Researcher: The target is a lysozyme inhibitor LprI N-terminal domain-containing protein from Bradyrhizobium.

Target sequence: MRQATSKAGTGSSANRQQVLSLAAGIALLAGVTTAHAQSTGIASCDDFLTKYDACVVSKVPEAQRAMYKTQIDQTRKAWVDMAKNPSTKATMEATCKQTLDATKASLTAYGCSF

Starting minibinder: NNKKKSKKEQKKILKAIRKLIKLLQDLIRLRRNRALSARILRRFAQIIFFQIDQLIEQAPEDDEDFRELIQAFQNVKRKIQKALN

Predicted complex (target, then binder):
């Protein structure tokens, strides 16, 4: 990532047209992002959390949405913390897999897909 | 609002609850062996309790297997509380 920072101060040859038609070259800002603070470090668990949040926003009734959003945030934080500790990482991976199966079962009534 | 679930769906719900209860039991064992801190046990347990509660809301009300699992869940909750103290 050329300016592997959040700043857009690359102003050398960057133009709007390059931003629009970024095709063959690696979009250098499309590489590593600063969003890893919310990543669990396990792609399938991160994918599940993203789909869980999308389900809550789009399918869960408004009255229950805040409760689920809080649960998702707490789950993500717990899994991120556990993934940093080698002694708990295997436990986190098992929890993620079993929680994914349970969440699929419980949210089927809302019509979510995972 | 999910009143009438098929027998196949009911079995999936019961199986999911059983797996989550077993996971809680495994976490208690890890805590007793000091492989898991009390803070992390509390966070795992809270997440898993929520998932079990959501599954219970969708399970059949007058099913004996389901009633047995609710009792097992209450027992493991008590054990989690002891492991946190």
């Amino acid at each position: 990532m050329r300016q592997a920072t959040s700043k857009a101060g690359t102003g050398s040859s960057a133009n709007r047209q390059q931003v629009l038609s970024l095709a063959a070259g690696i979009a250098l800002l499309a590489g590593v992002t600063t969003a890893h603070a919310q990543s669990t470090g396990i792609a399938s668990c991160d994918d599940f959390l993203t789909k869980y949040d999308a389900c809550v926003v789009s399918k869960v009734p408004e009255a229950q949405r805040a409760m689920y959003k809080t649960q998702i945030d707490q789950t993500r934080k717990a899994w991120v913390d556990m993934a940093k500790n080698p002694s708990t990482k295997a436990t986190m991976e098992a929890t993620c897999k079993q929680t994914l199966d349970a969440t699929k079962a419980s949210l089927t009534a809302y019509g979510c897909s995972f | 609002n999910n009143k009438k679930k098929s027998k196949k769906e009911q079995k999936k719900i019961l199986k999911a609850i059983r797996k989550l209860i077993k996971l809680l039991q495994d976490l208690i064992r890890l805590r007793r062996n000091r492989a898991l801190s009390a803070r992390i046990l509390r966070r795992f347990a809270q997440i898993i309790f929520f998932q079990i509660d959501q599954l219970i809301e969708q399970a059949p009300e007058d099913d004996e297997d389901f009633r047995e699992l609710i009792q097992a869940f209450q027992n493991v909750k008590r054990k989690i509380q002891k492991a946190l103290n």

Modeller: Nothing here is measured in a lab; both the structures and the effect of each replacement are computed predictions.

Researcher: The first round is A16I, in the binder's first helix, where alanine only grazes target A102. How does it fare?

Modeller: It ranks better and becomes the baseline. Isoleucine rests against target D101 and A102, probably filling space that alanine leaves open. Binder R39 gains a salt bridge to target D81 and binder R43 reaches target K77, though the first helix loses contacts with target T91, T95 and Q98.

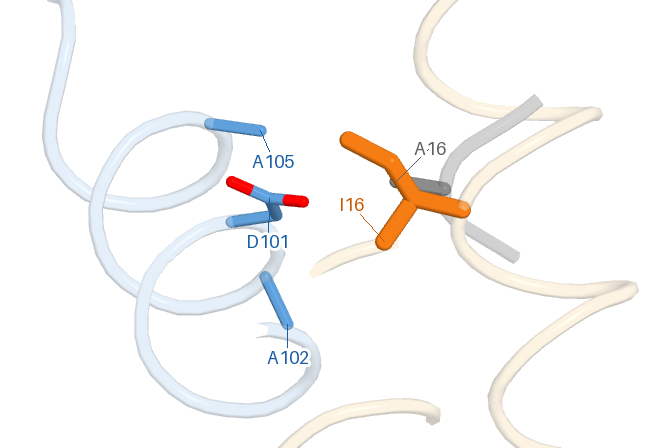
Binder A16I beside target D101, A102 and A105, with the old side chain gray, the new one orange and target residues blue. Each close-up shows one of several predicted models, with close polar atoms joined by dashes; a bond that most other predictions lack is treated as absent in the text.

Researcher: What about F50L, in the second helix? The phenylalanine lies against target M67, Y68 and Q71.

Modeller: That is a large predicted loss, and the binder can no longer be placed reliably on the target. Leucine is still hydrophobic, so this patch may need the broad, flat face of the ring.

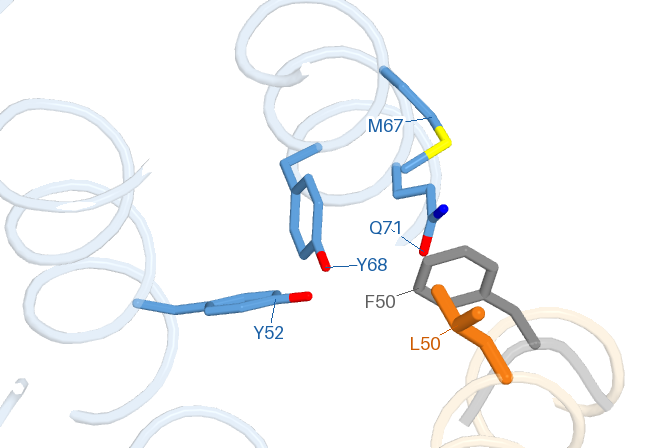
Binder F50L with target Y52, M67, Y68 and Q71.

Researcher: L20W replaces a first-helix leucine that touches target A102. What happens?

Modeller: The ranking hardly moves, so the baseline keeps leucine. Tryptophan spreads over target Q98, T99 and A102, while binder R43 lets go of target K77 and binder L55 of target A102. The gains and losses may cancel.

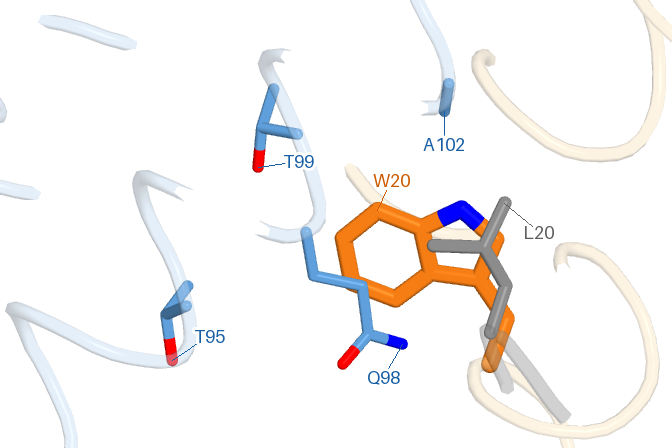
Binder L20W near target T95, Q98, T99 and A102.

Researcher: And F50I, putting isoleucine where the ring meets target M67, Y68 and Q71?

Modeller: It comes out far behind in the prediction, with no dependable bound arrangement. Moving the branch point does not rescue an aliphatic side chain, which again suggests that phenylalanine's size or shape matters.

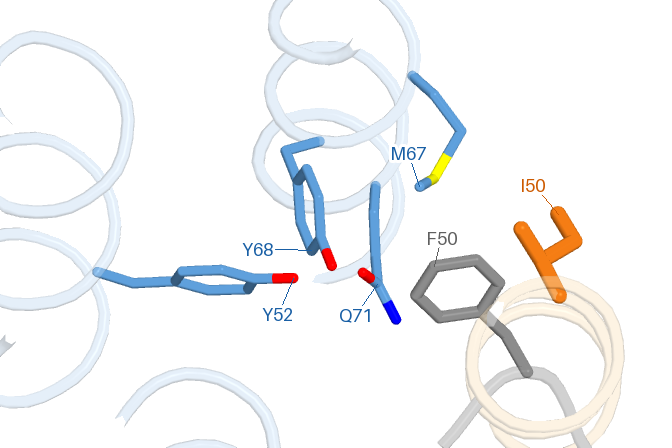
Binder F50I with target Y52, M67, Y68 and Q71.

Researcher: N2L sits in a loop at the start of the binder, where asparagine has no consistent contact with the target. What is the result?

Modeller: A predicted gain, so it joins A16I in the baseline. Leucine makes no lasting target contact either, and the contacts do not explain the improvement.

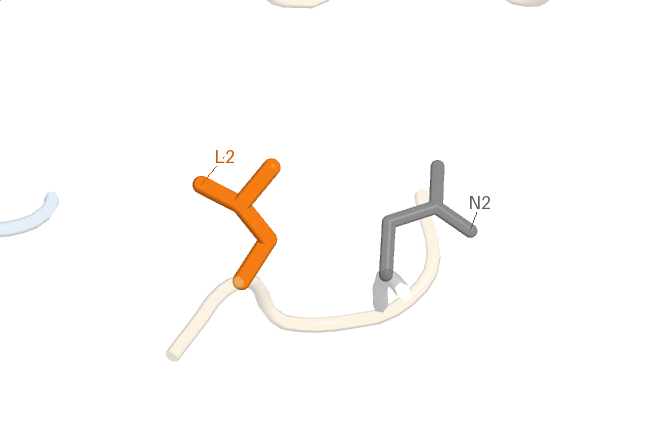
Binder N2L, with the old binder overlaid on the new pose and no target residue near enough to draw.

Researcher: Next is R43V, in the second helix. The arginine lies along target Q74, K77 and A78, hydrogen-bonds to Q74 and forms a salt bridge with D81.

Modeller: This ranks worse, and arginine stays. Valine touches target A78 and M82, and the binder shifts. Binder I47 picks up target F48 and Q71, but the backbone hydrogen bond from binder A35 to target N85 goes. A short nonpolar side chain cannot supply arginine's charge pairing or hydrogen bond, which probably help position the helix.

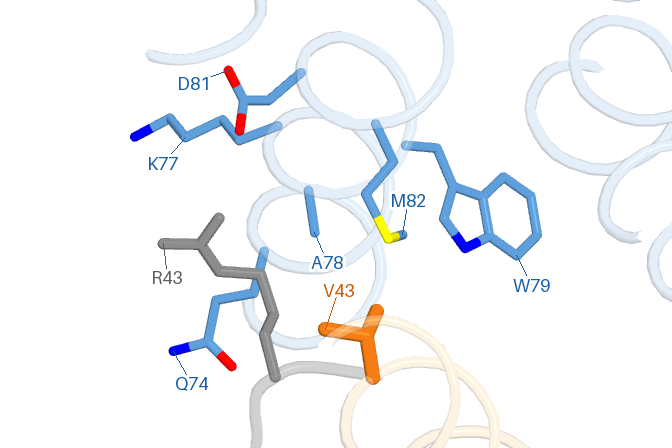
Binder R43V among target Q74, K77, A78, D81 and M82.

Researcher: How about L23Y? That first-helix leucine only brushes target T95 and Q98.

Modeller: It falls far behind the baseline in the prediction. Tyrosine contacts target T95 and hydrogen-bonds to it, yet hydrogen bonds from binder A35 to target N85 and from binder R43 to target Q74 disappear. Making room for the bulky ring may disturb the rest of the interface.

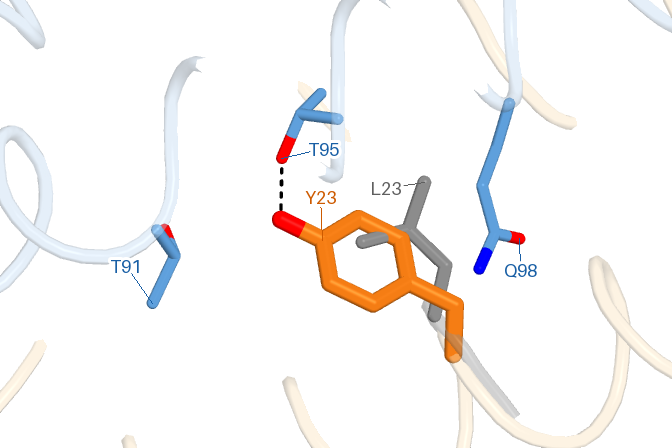
Binder L23Y facing target T91, T95 and Q98.

Researcher: This round pairs I47L with Q54V, both in the second helix. The isoleucine sits against target Q74 and T75, and the glutamine hydrogen-bonds to target Y68.

Modeller: Together they give a predicted loss, and neither is kept. Leucine holds only target T75, while valine touches target S106 and cannot make the bond to Y68. Either the altered packing or the missing hydrogen bond could be responsible.

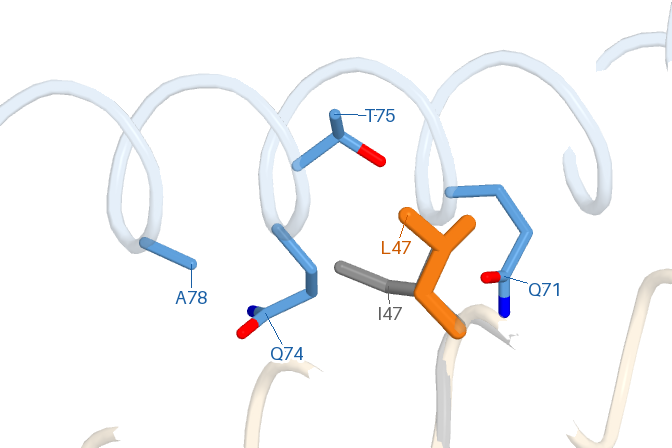
Binder I47L beside target Q71, Q74, T75 and A78.

Researcher: What does I16A do? It restores the original alanine where isoleucine contacts target D101 and A102.

Modeller: It ranks far worse, so isoleucine remains. Alanine barely reaches target A102 and A105, and the binder's hydrogen bonds to target N85 and Q74 are lost. As in the first round, the larger side chain seems to help seat the binder.

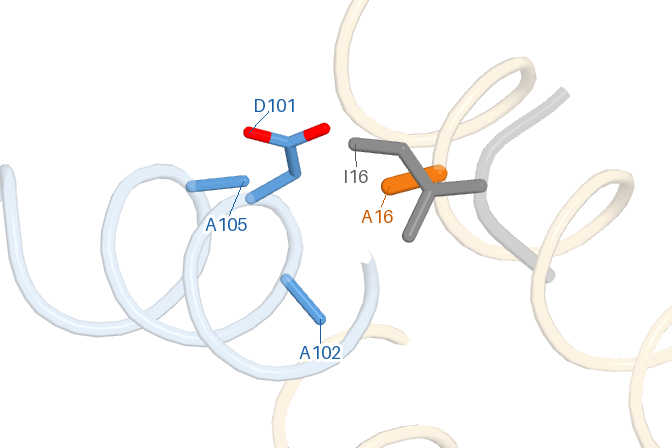
Binder I16A beside target D101, A102 and A105.

Researcher: Q51R changes a second-helix glutamine that touches target A102 and hydrogen-bonds to T103. Where does it land?

Modeller: Far below the baseline, and the prediction gives no trustworthy placement. Arginine is longer and charged, so it plausibly fits badly where a neutral amide meets the threonine.

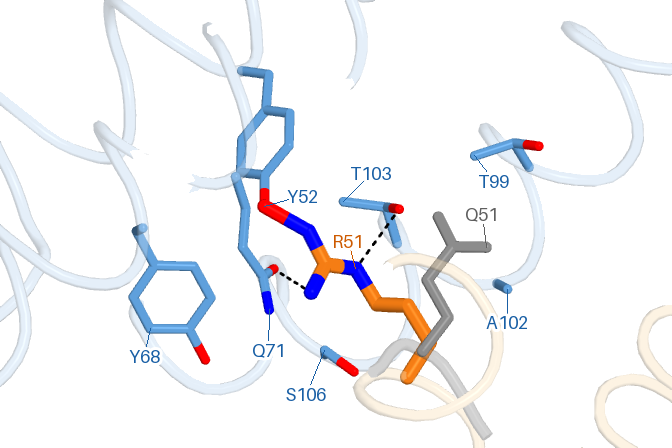
Binder Q51R amid target Y52, Y68, Q71, T99, A102, T103 and S106.

Researcher: Now L30M with L55P. Binder L30, in the first helix, skims target T88; binder L55, in the second, covers target A102, A105 and S106.

Modeller: The predicted loss is large, with no reliable complex, and both are dropped. Proline is the natural suspect because it lacks the backbone hydrogen that helical bonding needs, but this round cannot separate the two replacements.

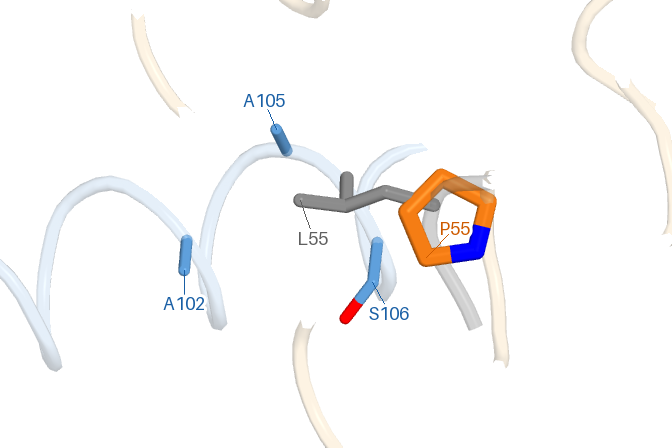
Binder L55P overlaid on the earlier design's pose, near target A102, A105 and S106.

Researcher: What about I16M with I47F? The first isoleucine contacts target D101 and A102, the second target Q74 and T75.

Modeller: The pair ranks far worse and is set aside. Methionine keeps only target A102, while phenylalanine reaches target F48, Y52, Q71, T75 and T99. Binder Q51 trades its hydrogen bond to target T103 for bonds to Y52 and S106. The ring may be displacing its neighbour, though reduced packing at binder position 16 could also matter.

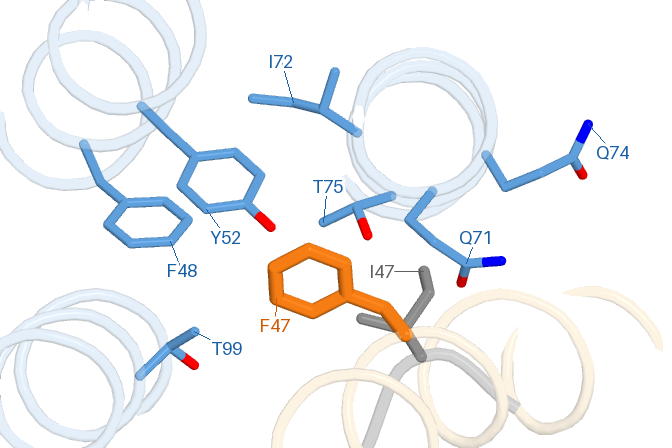
Binder I47F surrounded by target F48, Y52, Q71, Q74, T75 and T99.

Researcher: F50L comes up again, now on the baseline carrying N2L. The phenylalanine still meets target M67, Y68 and Q71.

Modeller: Once more it comes out far behind in the prediction, without a credible binding position. The loop replacement evidently does not compensate for removing the ring.

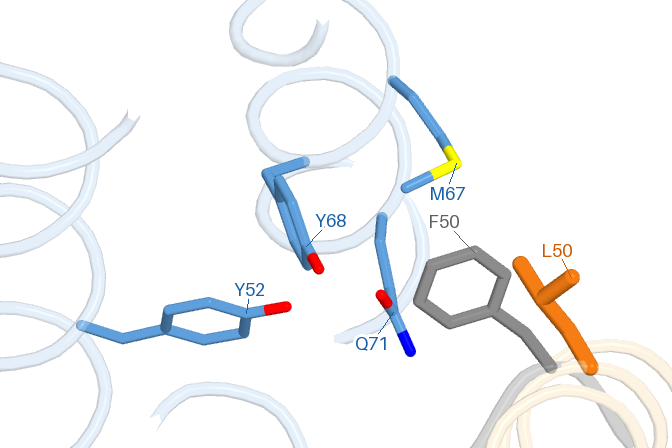
Binder F50L next to target Y52, M67, Y68 and Q71.

Researcher: And L20R together with F50H? The leucine touches target A102, and the phenylalanine has those same partners, M67, Y68 and Q71.

Modeller: That brings a large predicted loss and leaves the binder's placement uncertain, so the baseline stands. Both put more polar groups at hydrophobic contacts. Histidine may be a poor substitute despite its ring, but the arginine could equally be the cause.

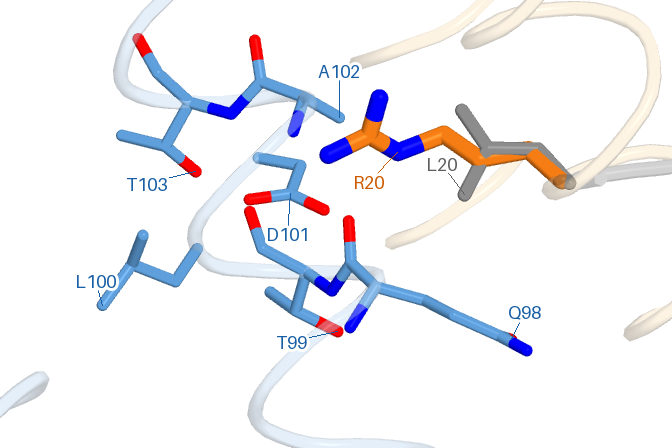
Binder L20R overlaid on the earlier design's pose, alongside target Q98 through T103.

Researcher: The next round combines I40V and Q58M in the second helix. The isoleucine lies against target D81 and M82, and the glutamine hydrogen-bonds to the backbone of target S106.

Modeller: This ranks far better, and both enter the baseline. Valine keeps target D81 and M82, while methionine rests on target A105 in place of the hydrogen bond. Binder L23, L30 and Q54 gain packing against target T95, T88 and S106, respectively. Both helices may settle more snugly, though neither replacement can be credited alone.

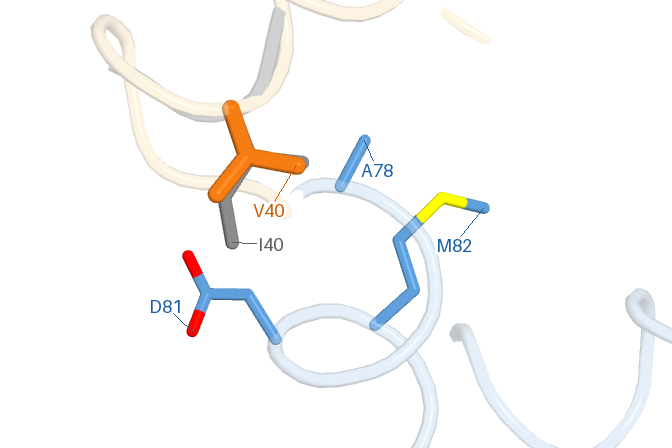
Binder I40V beside target A78, D81 and M82.

Researcher: How does L23I with F50L compare? Binder L23 now contacts target T95, and binder F50 still covers target M67, Y68 and Q71.

Modeller: It trails the baseline by a wide margin in the prediction and is not kept. Isoleucine touches target T95 and Q98, but the new leucine retains only target Q71, and hydrogen bonds to target Q74 and T103 vanish. Earlier rounds make F50L the likely cause; the effect of L23I alone is unknown.

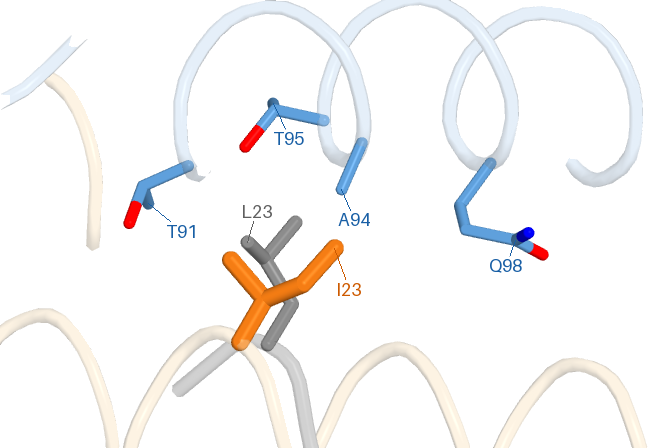
Binder L23I near target T91, A94, T95 and Q98.

Researcher: What about I47V, at the second-helix isoleucine that contacts target Q74 and T75?

Modeller: It comes out ahead in the prediction and is kept. Valine preserves both contacts, and binder V40 now also reaches target A78. A smaller side chain with the same branching near the backbone may let the helix sit closer. The losses with leucine and phenylalanine here fit that idea, although each came with another replacement.

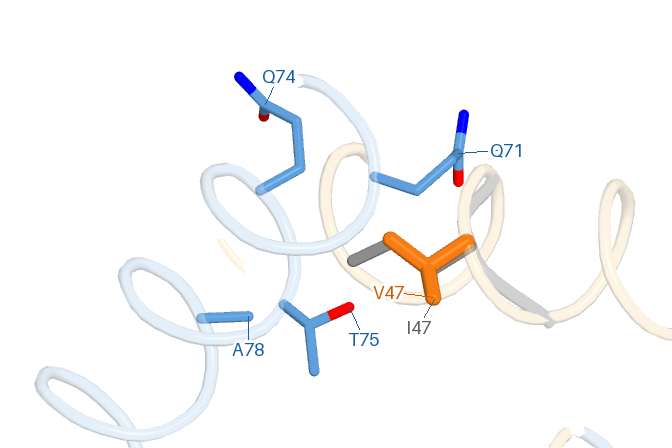
Binder I47V beside target Q71, Q74, T75 and A78.

Researcher: Which design is best overall?

Modeller: The one carrying N2L, A16I, I40V, I47V and Q58M. It ranks far better than the start, and its interface is predicted with confidence.

Final sequence: NLKKKSKKEQKKILKIIRKLIKLLQDLIRLRRNRALSARVLRRFAQVIFFQIDQLIEMAPEDDEDFRELIQAFQNVKRKIQKALN

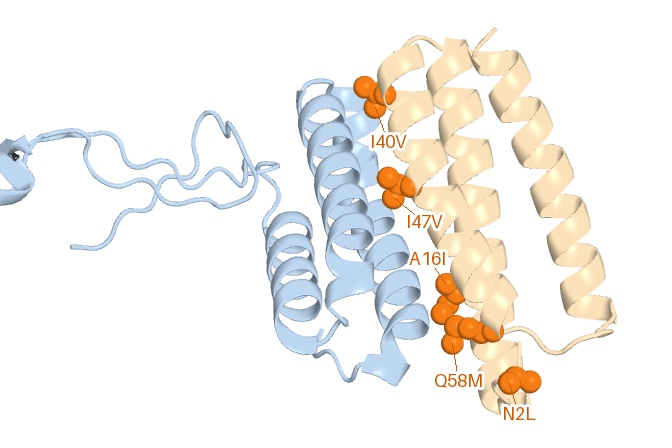
The whole final complex, with the target pale blue, the binder pale orange and side chains that differ from the start as orange spheres.

Researcher: So what does this target want from a binder?

Modeller: The predictions favor a second helix that mixes aromatic packing with well-placed polar groups. Binder F50 covers target M67, Y68 and Q71, and every variant replacing it ranks far worse. Binder F44, never varied, lies against target A78, W79, M82 and T95. Arginine is preferred at binder position 43, pairing with target D81 and Q74, and glutamine at 51, bonding to target T103. Binder Q54 bonds to target Y68, and binder L55 covers target A102, A105 and S106, though neither is tested alone.

Around these, the predictions favor compact hydrophobic side chains on the binder: isoleucine at 16 against target D101 and A102, valine at 47 against target Q74 and T75, and valine at 40 when paired with methionine at 58. Binder position 20 tolerates tryptophan without benefit.

They disfavor alanine at binder position 16, tyrosine at 23, valine at 43, leucine or isoleucine at 50 and arginine at 51. Phenylalanine at 47 and proline at 55 are also suspect, on paired evidence only. Extra local contacts are not expected to strengthen binding when they cost the existing hydrogen bonds to target Q74, N85 or T103.